User: The target is a [ribosomal protein bS18]-alanine N-acetyltransferase from an Eisenbacteria bacterium. The site lies largely on strands, where hydrophobic side chains sit among acids and arginines. How can an antibody cover the greasy parts while accommodating the charges?

Target: METSDLVEVAALEARCFADPWSKALFLAELEEREQNYPRVAVQGTRILGYLISWFVADEVHLGNIAVDPEQRSRGIARMLLEDLIHQAELRGSSYIVLEVRVGNESAIRLYRSYGFEDMALRRGYYQDNGEDALIMIRLMGAEA

Starting antibody Fv: VH: QVQLQQWGAGLLKPSETLSLTCGVYGESLRYYALSWVRQPPGKRLEWIGEINSSGRTYYHPSLKSRVTISLDMSKNQFSLNLTSVTAADTAVYFCARSRSPYLPFFDPWGQGTLVTVSS VL: DIQMTQSPSFVSASVGDRVTITCRASQGIYSYVAWYQQKPGKAPKLVIYAASRLESGVPSRFSGSGSGTEFTLTISSLQPEDFATYYCQHFDDGVSFGQGTKLEIK

This is the structural model for those sequences.
Amino acid sequence: METSDLVEVAALEARCFADPWSKALFLAELEEREQNYPRVAVQGTRILGYLISWFVADEVHLGNIAVDPEQRSRGIARMLLEDLIHQAELRGSSYIVLEVRVGNESAIRLYRSYGFEDMALRRGYYQDNGEDALIMIRLMGAEA
Amino acid sequence: QVQLQQWGAGLLKPSETLSLTCGVYGESLRYYALSWVRQPPGKRLEWIGEINSSGRTYYHPSLKSRVTISLDMSKNQFSLNLTSVTAADTAVYFCARSRSPYLPFFDPWGQGTLVTVSS
Amino acid sequence: DIQMTQSPSFVSASVGDRVTITCRASQGIYSYVAWYQQKPGKAPKLVIYAASRLESGVPSRFSGSGSGTEFTLTISSLQPEDFATYYCQHFDDGVSFGQGTKLEIK
Repeated sequence: METSDLVEVAALEARCFADPWSKALFLAELEEREQNYPRVAVQGTRILGYLISWFVADEVHLGNIAVDPEQRSRGIARMLLEDLIHQAELRGSSYIVLEVRVGNESAIRLYRSYGFEDMALRRGYYQDNGEDALIMIRLMGAEA
Repeated sequence: QVQLQQWGAGLLKPSETLSLTCGVYGESLRYYALSWVRQPPGKRLEWIGEINSSGRTYYHPSLKSRVTISLDMSKNQFSLNLTSVTAADTAVYFCARSRSPYLPFFDPWGQGTLVTVSS
Repeated sequence: DIQMTQSPSFVSASVGDRVTITCRASQGIYSYVAWYQQKPGKAPKLVIYAASRLESGVPSRFSGSGSGTEFTLTISSLQPEDFATYYCQHFDDGVSFGQGTKLEIK
């Protein structure tokens, strides 16, 4: 993700979410490249989706993943998630953690298909409608 | 390395407000959630609540009406206020860092502050 | 509210002994716990996270296991520095700690 992508990323965010990030928040993600891992999926010059994540010590937090509503069912979310998992492997991270709305069944199925497990439930986590959050974790690199 | 150091008044009278501050050293607060945990003498650890880098708080239901956790990003500090204290609030109070904003596995902890509420 | 109950509350053991501490949640759909060691006058120290993952710098004689509502911490061969109070932690709609297990030298 580069500064030149931010107009498109912010527009995509606004189409995907009721409470979208500002351009300034996305710009802040570009400043600490060792910790911050912002990624875009592109076709030519068109941004099809993006991912926001952070690498902190041995831990990875998946903050957000979004796909253009018109480009869904093309495996773009899988591509972005596979890129993050591969980066976590390269850095020797211990686990990836995320939160997701309990009603987002398609996202939960996607995460489970990549080895994420349910870890905790936070009641009323999402302020827009009081929806609960499911916390999911993918343990990395542990062998018996 | 992240280190937590805490300070504040340790002796209170009933009905006063407990006020503690925790400084975070070695890394930015941006990537972490921060919690207050207390331990009454000879009893179990009790989680009070947390704050993340965006200022979002989450409190234990039994304390929610009396507790405020605040964040000062410019000073890399966070604070605990607990109003209307009684003898039941006598405890060692710890600040602690969560390993992620969503996983309350605490490491490291502050050194602890004994707060005594006189009867 | 999820209550965490540890057993036993108290263990008297010798150096070299194997010790197992059990933590039970009153209810719980998710199976992850943490274990902490606390010495007198000190802050707790994380030993095990995510039920079975060993924290960096913790000796391999410590292990964790369990799922559902029952979780265990095992110390395979006690050392003098292992005498402390041990707490389990579970989180769901907040954080809950067990009442502690005090491990004393015999």

Expert: At the start, heavy-chain Leu103 and Phe105 and light-chain Tyr30, Tyr32 and Phe91 surround target Met119. Heavy-chain Arg30, Glu50 and Arg99 form salt bridges with target Glu29, Arg122 and Asp58, respectively. Numbering runs sequentially along each chain. All structures and effects here come from comparing predictions, with nothing measured. Each variant is judged against the template, the best design so far.

User: What happens with threonine in place of light-chain Tyr49 and phenylalanine in place of light-chain Asp92?

Expert: The pair is predicted to be harmless, with no gain, so the template stays. Framework position 49 loses its contact with target Tyr95. In CDR-L3, Phe92 rests against target Ala120 and hydrogen bonds to Leu121, backbone to backbone. Light-chain Arg53 trades target Leu139 and Met140 for Asp58 and Ser94, so gains may offset losses.

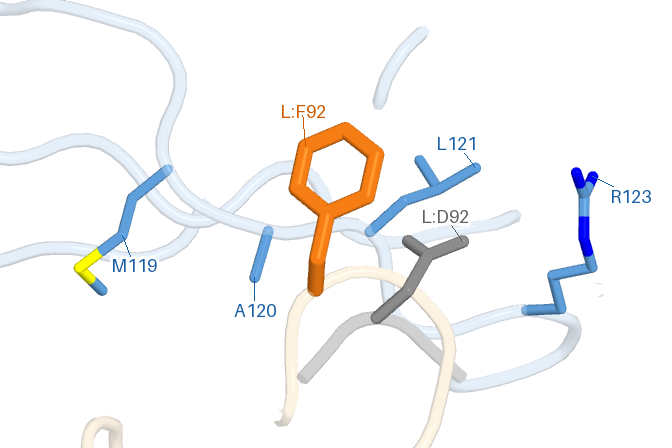
Phenylalanine (orange) in place of light-chain Asp92 (gray), with target Met119, Ala120, Leu121 and Arg123 in blue. Only one of the repeated predictions is pictured each time, with dashes for its possible hydrogen bonds; the text goes by what most predictions agree on, which may be fewer bonds.

User: What about glutamine in place of heavy-chain Tyr31, threonine in place of heavy-chain Tyr58 and isoleucine in place of light-chain Tyr30?

Expert: This variant comes out far behind in the prediction and is dropped. In the template, Tyr31 in CDR-H1 covers target Gln35, Trp54 and Val56, Tyr30 in CDR-L1 lies along target Asp118 to Leu121, and Tyr58 grazes target Arg123. Removing three rings plausibly costs much packing, but the variant cannot be placed reliably on the target, so its contacts are unknown.

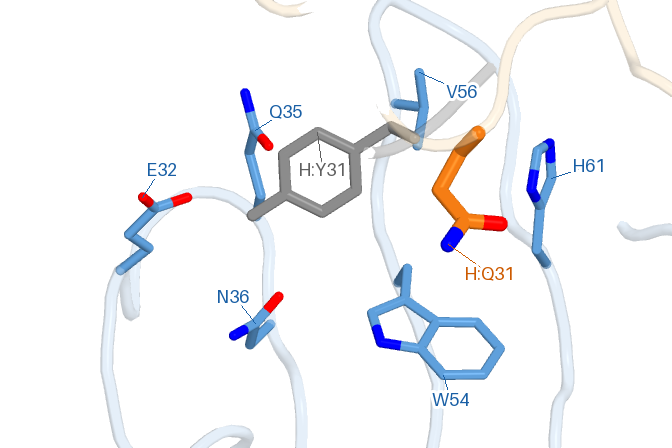
Glutamine in place of heavy-chain Tyr31, with target Gln35, Asn36, Trp54 and Val56.

User: And phenylalanine in place of heavy-chain Tyr58, with glycine in place of light-chain Asp93?

Expert: Together they are predicted to improve binding, and both enter the template. Phe58 in CDR-H2 now lies against target Tyr125. Position 93 gives up its contacts with target Arg123 for a backbone hydrogen bond to target Leu121. Glycine's flexibility may let the loop meet that strand, though either substitution could be responsible.

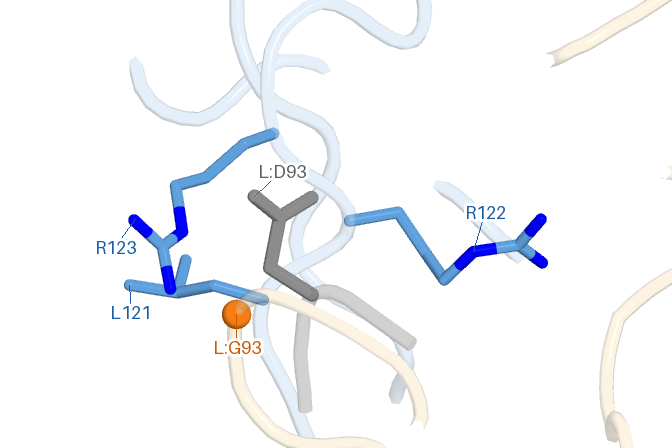
Glycine in place of light-chain Asp93, with target Leu121, Arg122 and Arg123.

User: How does the light chain fare with lysine in place of Asp92 and alanine in place of Gly93?

Expert: That is expected to hurt, so neither is kept. Lys92 bonds to the backbone of target Leu121 but loses the packing on Ala120, while Ala93 lacks glycine's hydrogen bond. The added methyl may disturb the loop, and lysine may be unwelcome near target Arg123.

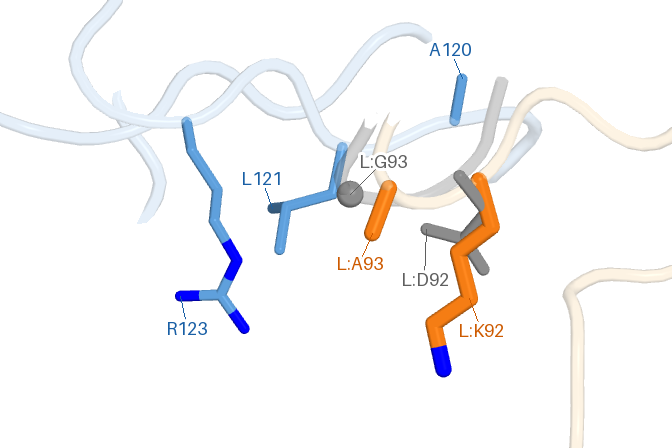
Lysine in place of light-chain Asp92 and alanine in place of Gly93, with target Ala120, Leu121 and Arg123.

User: In the heavy chain, what of glycine in place of Arg30 and phenylalanine in place of Tyr31?

Expert: The prediction puts this pair behind, and the template stands. Glycine cannot make the salt bridge to target Glu29. Phe31 still covers target Trp54 and Val56 but loses Gln35 and the hydrogen bond to Asn36. Since the ring remains, the missing charge pair is the likelier cost.

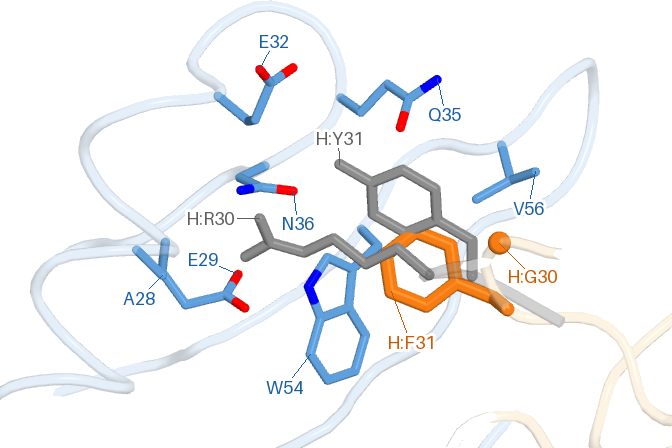
Glycine in place of heavy-chain Arg30 and phenylalanine in place of Tyr31, with target Glu29, Asn36, Trp54 and Val56.

User: What about alanine in place of heavy-chain Pro101, glutamine in place of heavy-chain Pro104 and threonine in place of light-chain Ala51?

Expert: These are expected to help, and all three carry forward. In CDR-H3, Gln104 reaches target Arg122, where proline had no stable contact, while Ala101 touches target His61 less than proline did. Position 51 makes no lasting contact either way. Removing two prolines may let the loop settle, but the individual contributions are not separated.

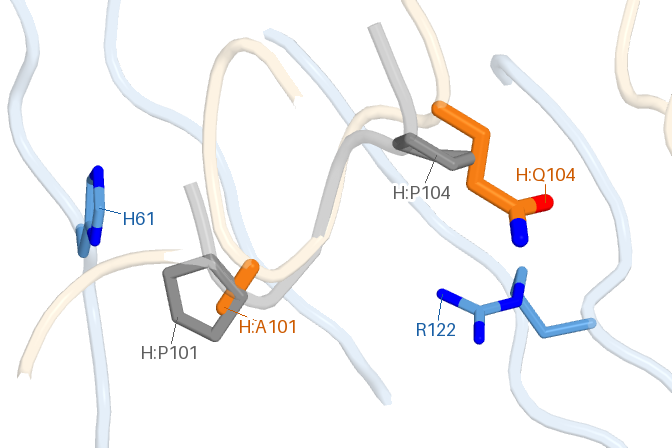
Alanine in place of heavy-chain Pro101 and glutamine in place of Pro104, with target His61 and Arg122.

User: And asparagine in place of heavy-chain Arg99, with arginine in place of heavy-chain Gln104?

Expert: This variant is predicted to impair binding and is set aside. Asn99 retains a hydrogen bond to target Tyr95 but loses salt bridges to Asp58 and Glu59. Arg104 puts a positive charge beside target Arg122, where neutral glutamine fitted, so repulsion is a plausible cause.

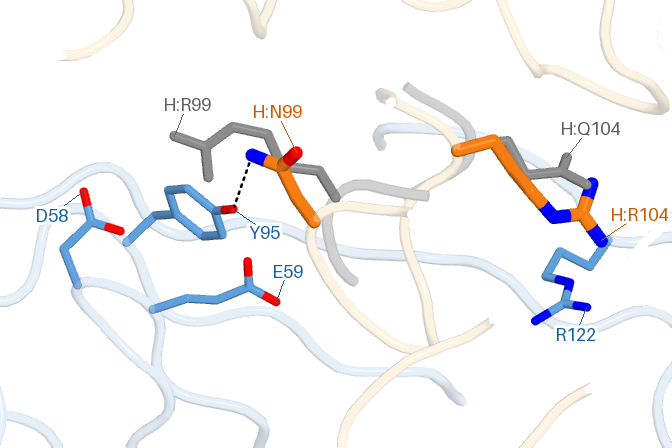
Asparagine in place of heavy-chain Arg99 and arginine in place of Gln104, with target Asp58, Glu59, Tyr95 and Arg122.

User: What does isoleucine in place of heavy-chain Leu103 do, alongside leucine in place of light-chain Ser52?

Expert: The prediction is about level, leaving the template unchanged. Isoleucine covers the same target Tyr95, Val97 and Met119, suggesting that this hydrophobic patch accepts either shape. Position 52 loses only a glancing contact with the target's C-terminal end.

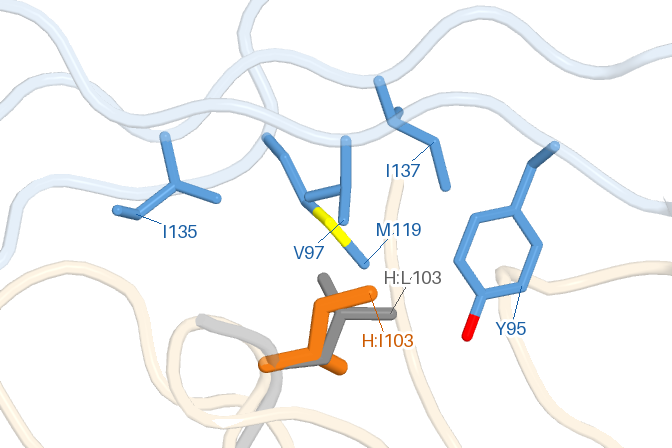
Isoleucine in place of heavy-chain Leu103, with target Tyr95, Val97 and Met119.

User: How about phenylalanine in place of heavy-chain Tyr31 and asparagine in place of light-chain Asp92?

Expert: This pair comes out ahead in the prediction and joins the template. Phe31 loses the hydrogen bonds to target Gln35 and Asn36 but keeps the packing, while Asn92 makes the same contacts as aspartate. Heavy-chain Ser100 gains a hydrogen bond to target Glu59 as heavy-chain Arg99 loses its bridge there. These contacts do not clearly explain the gain. The result does suggest that losing Arg30 was the problem in the earlier Phe31 variant.

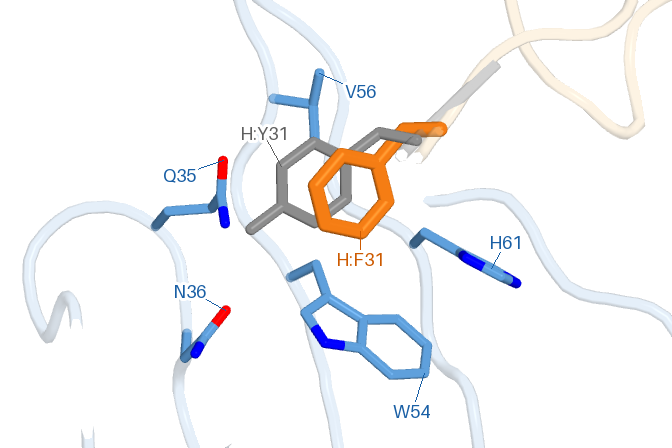
Phenylalanine in place of heavy-chain Tyr31, with target Gln35, Asn36, Trp54 and Val56.

User: What if isoleucine in place of heavy-chain Leu103 comes with histidine in place of light-chain Tyr32?

Expert: Little change is expected, and neither is adopted. Ile103 again matches leucine's contacts. His32 preserves the hydrogen bond to target Glu117 and the packing against Met119 and Ile137, so a smaller polar ring seems sufficient.

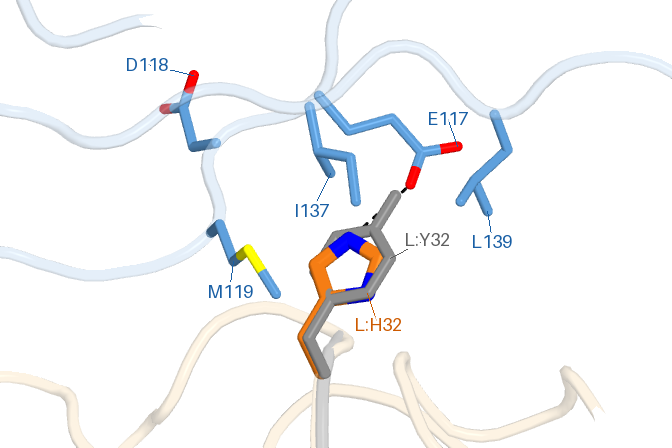
Histidine in place of light-chain Tyr32, with target Glu117, Met119 and Ile137.

User: In the heavy chain, what about alanine in place of Ser53, leucine in place of Arg99 and isoleucine in place of Leu103?

Expert: They are predicted to be harmless but bring no advance, so the template holds. Position 53 has no stable contact before or after, and Ile103 covers the usual patch. Leu99 forfeits the salt bridge to target Asp58 and the hydrogen bond to Tyr95. New hydrogen bonds from heavy-chain Tyr102 and Gln104 to target Arg122 may compensate, or that bridge may be worth little.

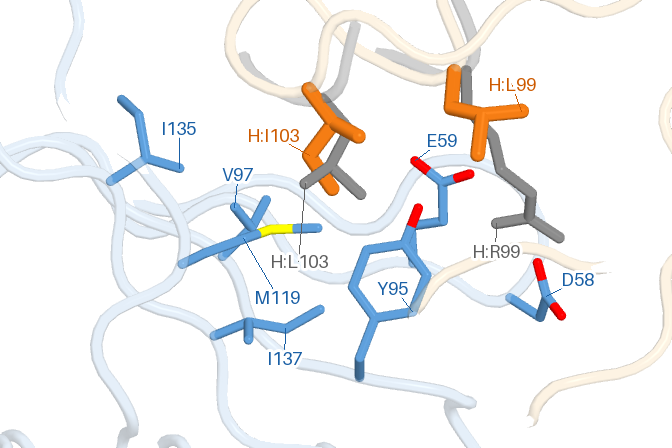
Isoleucine in place of heavy-chain Leu103 and leucine in place of Arg99, with target Asp58, Glu59, Tyr95, Val97 and Met119.

User: And leucine in place of heavy-chain Arg99, with histidine in place of light-chain Tyr32?

Expert: The variant roughly ties in the prediction and is not retained. Leu99 again loses arginine's polar contacts, while His32 holds target Glu117 and Met119 but releases Asp118 and Ile137. Arg99 thus looks replaceable, which points toward Arg104 as the earlier liability.

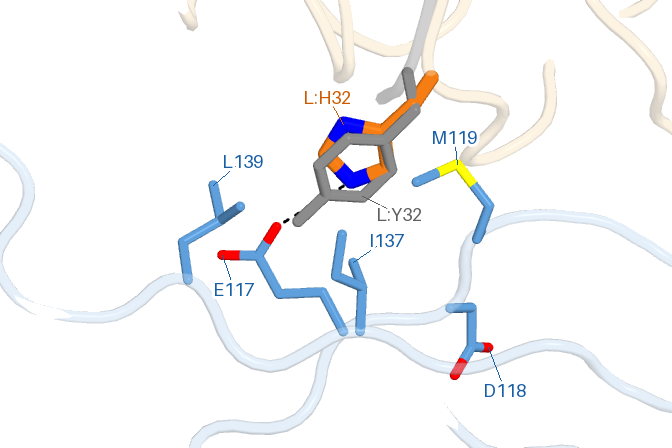
Histidine in place of light-chain Tyr32, with target Glu117, Asp118, Met119 and Ile137.

User: What follows from aspartate in place of heavy-chain Ser100 and aspartate in place of light-chain Gly93?

Expert: The combination is predicted to be harmful and is discarded. Serine's hydrogen bond to target Glu59 gives way to two acids side by side. Asp93 gains a salt bridge with target Arg123 but loses glycine's backbone bond to Leu121. The new bridge apparently cannot offset the repulsion and lost contacts.

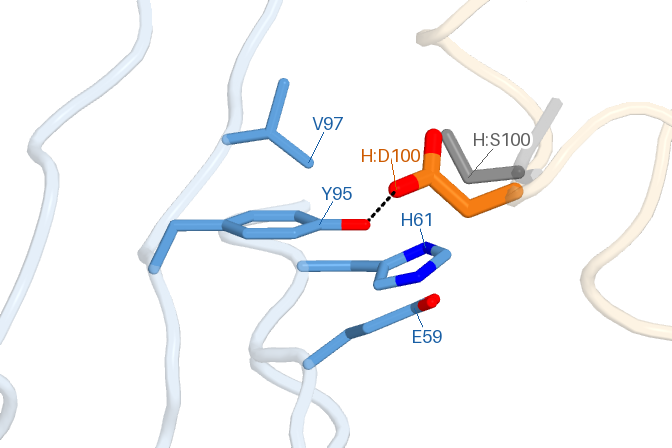
Aspartate in place of heavy-chain Ser100, with target Glu59 and His61.

User: In the light chain, how about tryptophan in place of Tyr30 and phenylalanine in place of Tyr32?

Expert: Predicted binding is about the same, so the template remains. Trp30 extends its reach to target Leu121 and Leu134. Phe32 loses the hydrogen bond to target Glu117 but still covers Met119 and Ile137. Both positions seem to tolerate other aromatic rings.

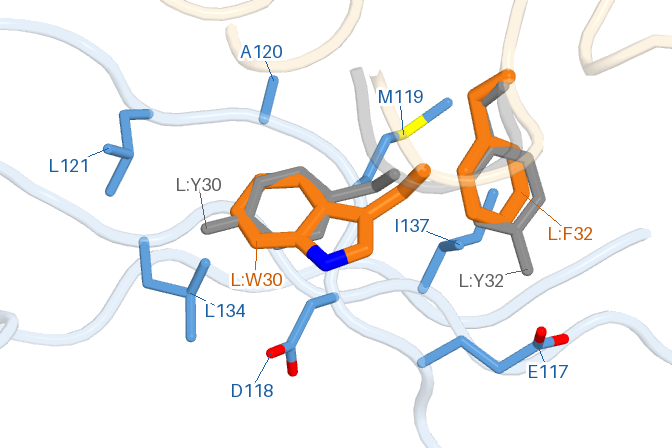
Tryptophan in place of light-chain Tyr30 and phenylalanine in place of Tyr32, with target Glu117, Met119, Leu121, Leu134 and Ile137.

User: Which design is best overall?

Expert: The current template, which comes out far ahead of the start and has a confidently predicted interface. It carries heavy-chain Phe31, Phe58, Ala101 and Gln104, and light-chain Thr51, Asn92 and Gly93.

Its sequence: VH: QVQLQQWGAGLLKPSETLSLTCGVYGESLRFYALSWVRQPPGKRLEWIGEINSSGRTFYHPSLKSRVTISLDMSKNQFSLNLTSVTAADTAVYFCARSRSAYLQFFDPWGQGTLVTVSS VL: DIQMTQSPSFVSASVGDRVTITCRASQGIYSYVAWYQQKPGKAPKLVIYATSRLESGVPSRFSGSGSGTEFTLTISSLQPEDFATYYCQHFNGGVSFGQGTKLEIK

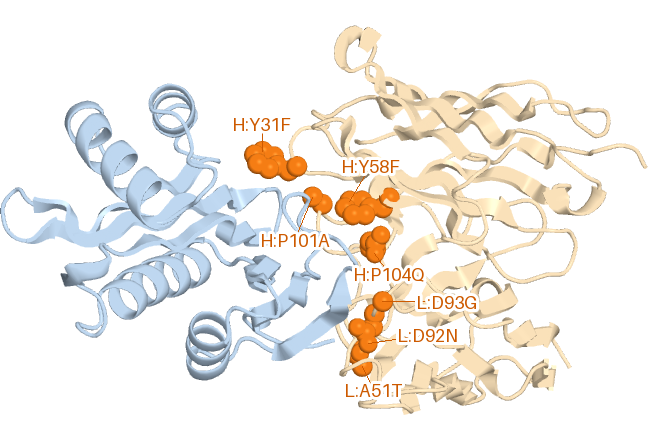
The whole final complex, with the target pale blue, the binder pale orange and side chains that differ from the start as orange spheres.

User: So what does this target want from a binder?

Expert: The predictions favor hydrophobic cover around target Met119, with aromatic rings at light-chain 30 and 32 and leucine or isoleucine at heavy-chain 103. Phenylalanine suits heavy-chain 31, against target Trp54 and Val56, and heavy-chain 58, against target Tyr125. Light-chain Asn92 and Gly93 suit the backbone of target Leu121. Heavy-chain Glu50 and Tyr102 also engage the target, though neither is varied.

Near the charges, the predictions favor heavy-chain Arg30 opposite target Glu29, and neutral polar side chains at heavy-chain 100 and 104. They disfavor an acid beside target Glu59, a base beside target Arg122, replacing light-chain Gly93 and stripping several interface rings at once. Because every variant combines substitutions, these preferences for single positions remain inferences.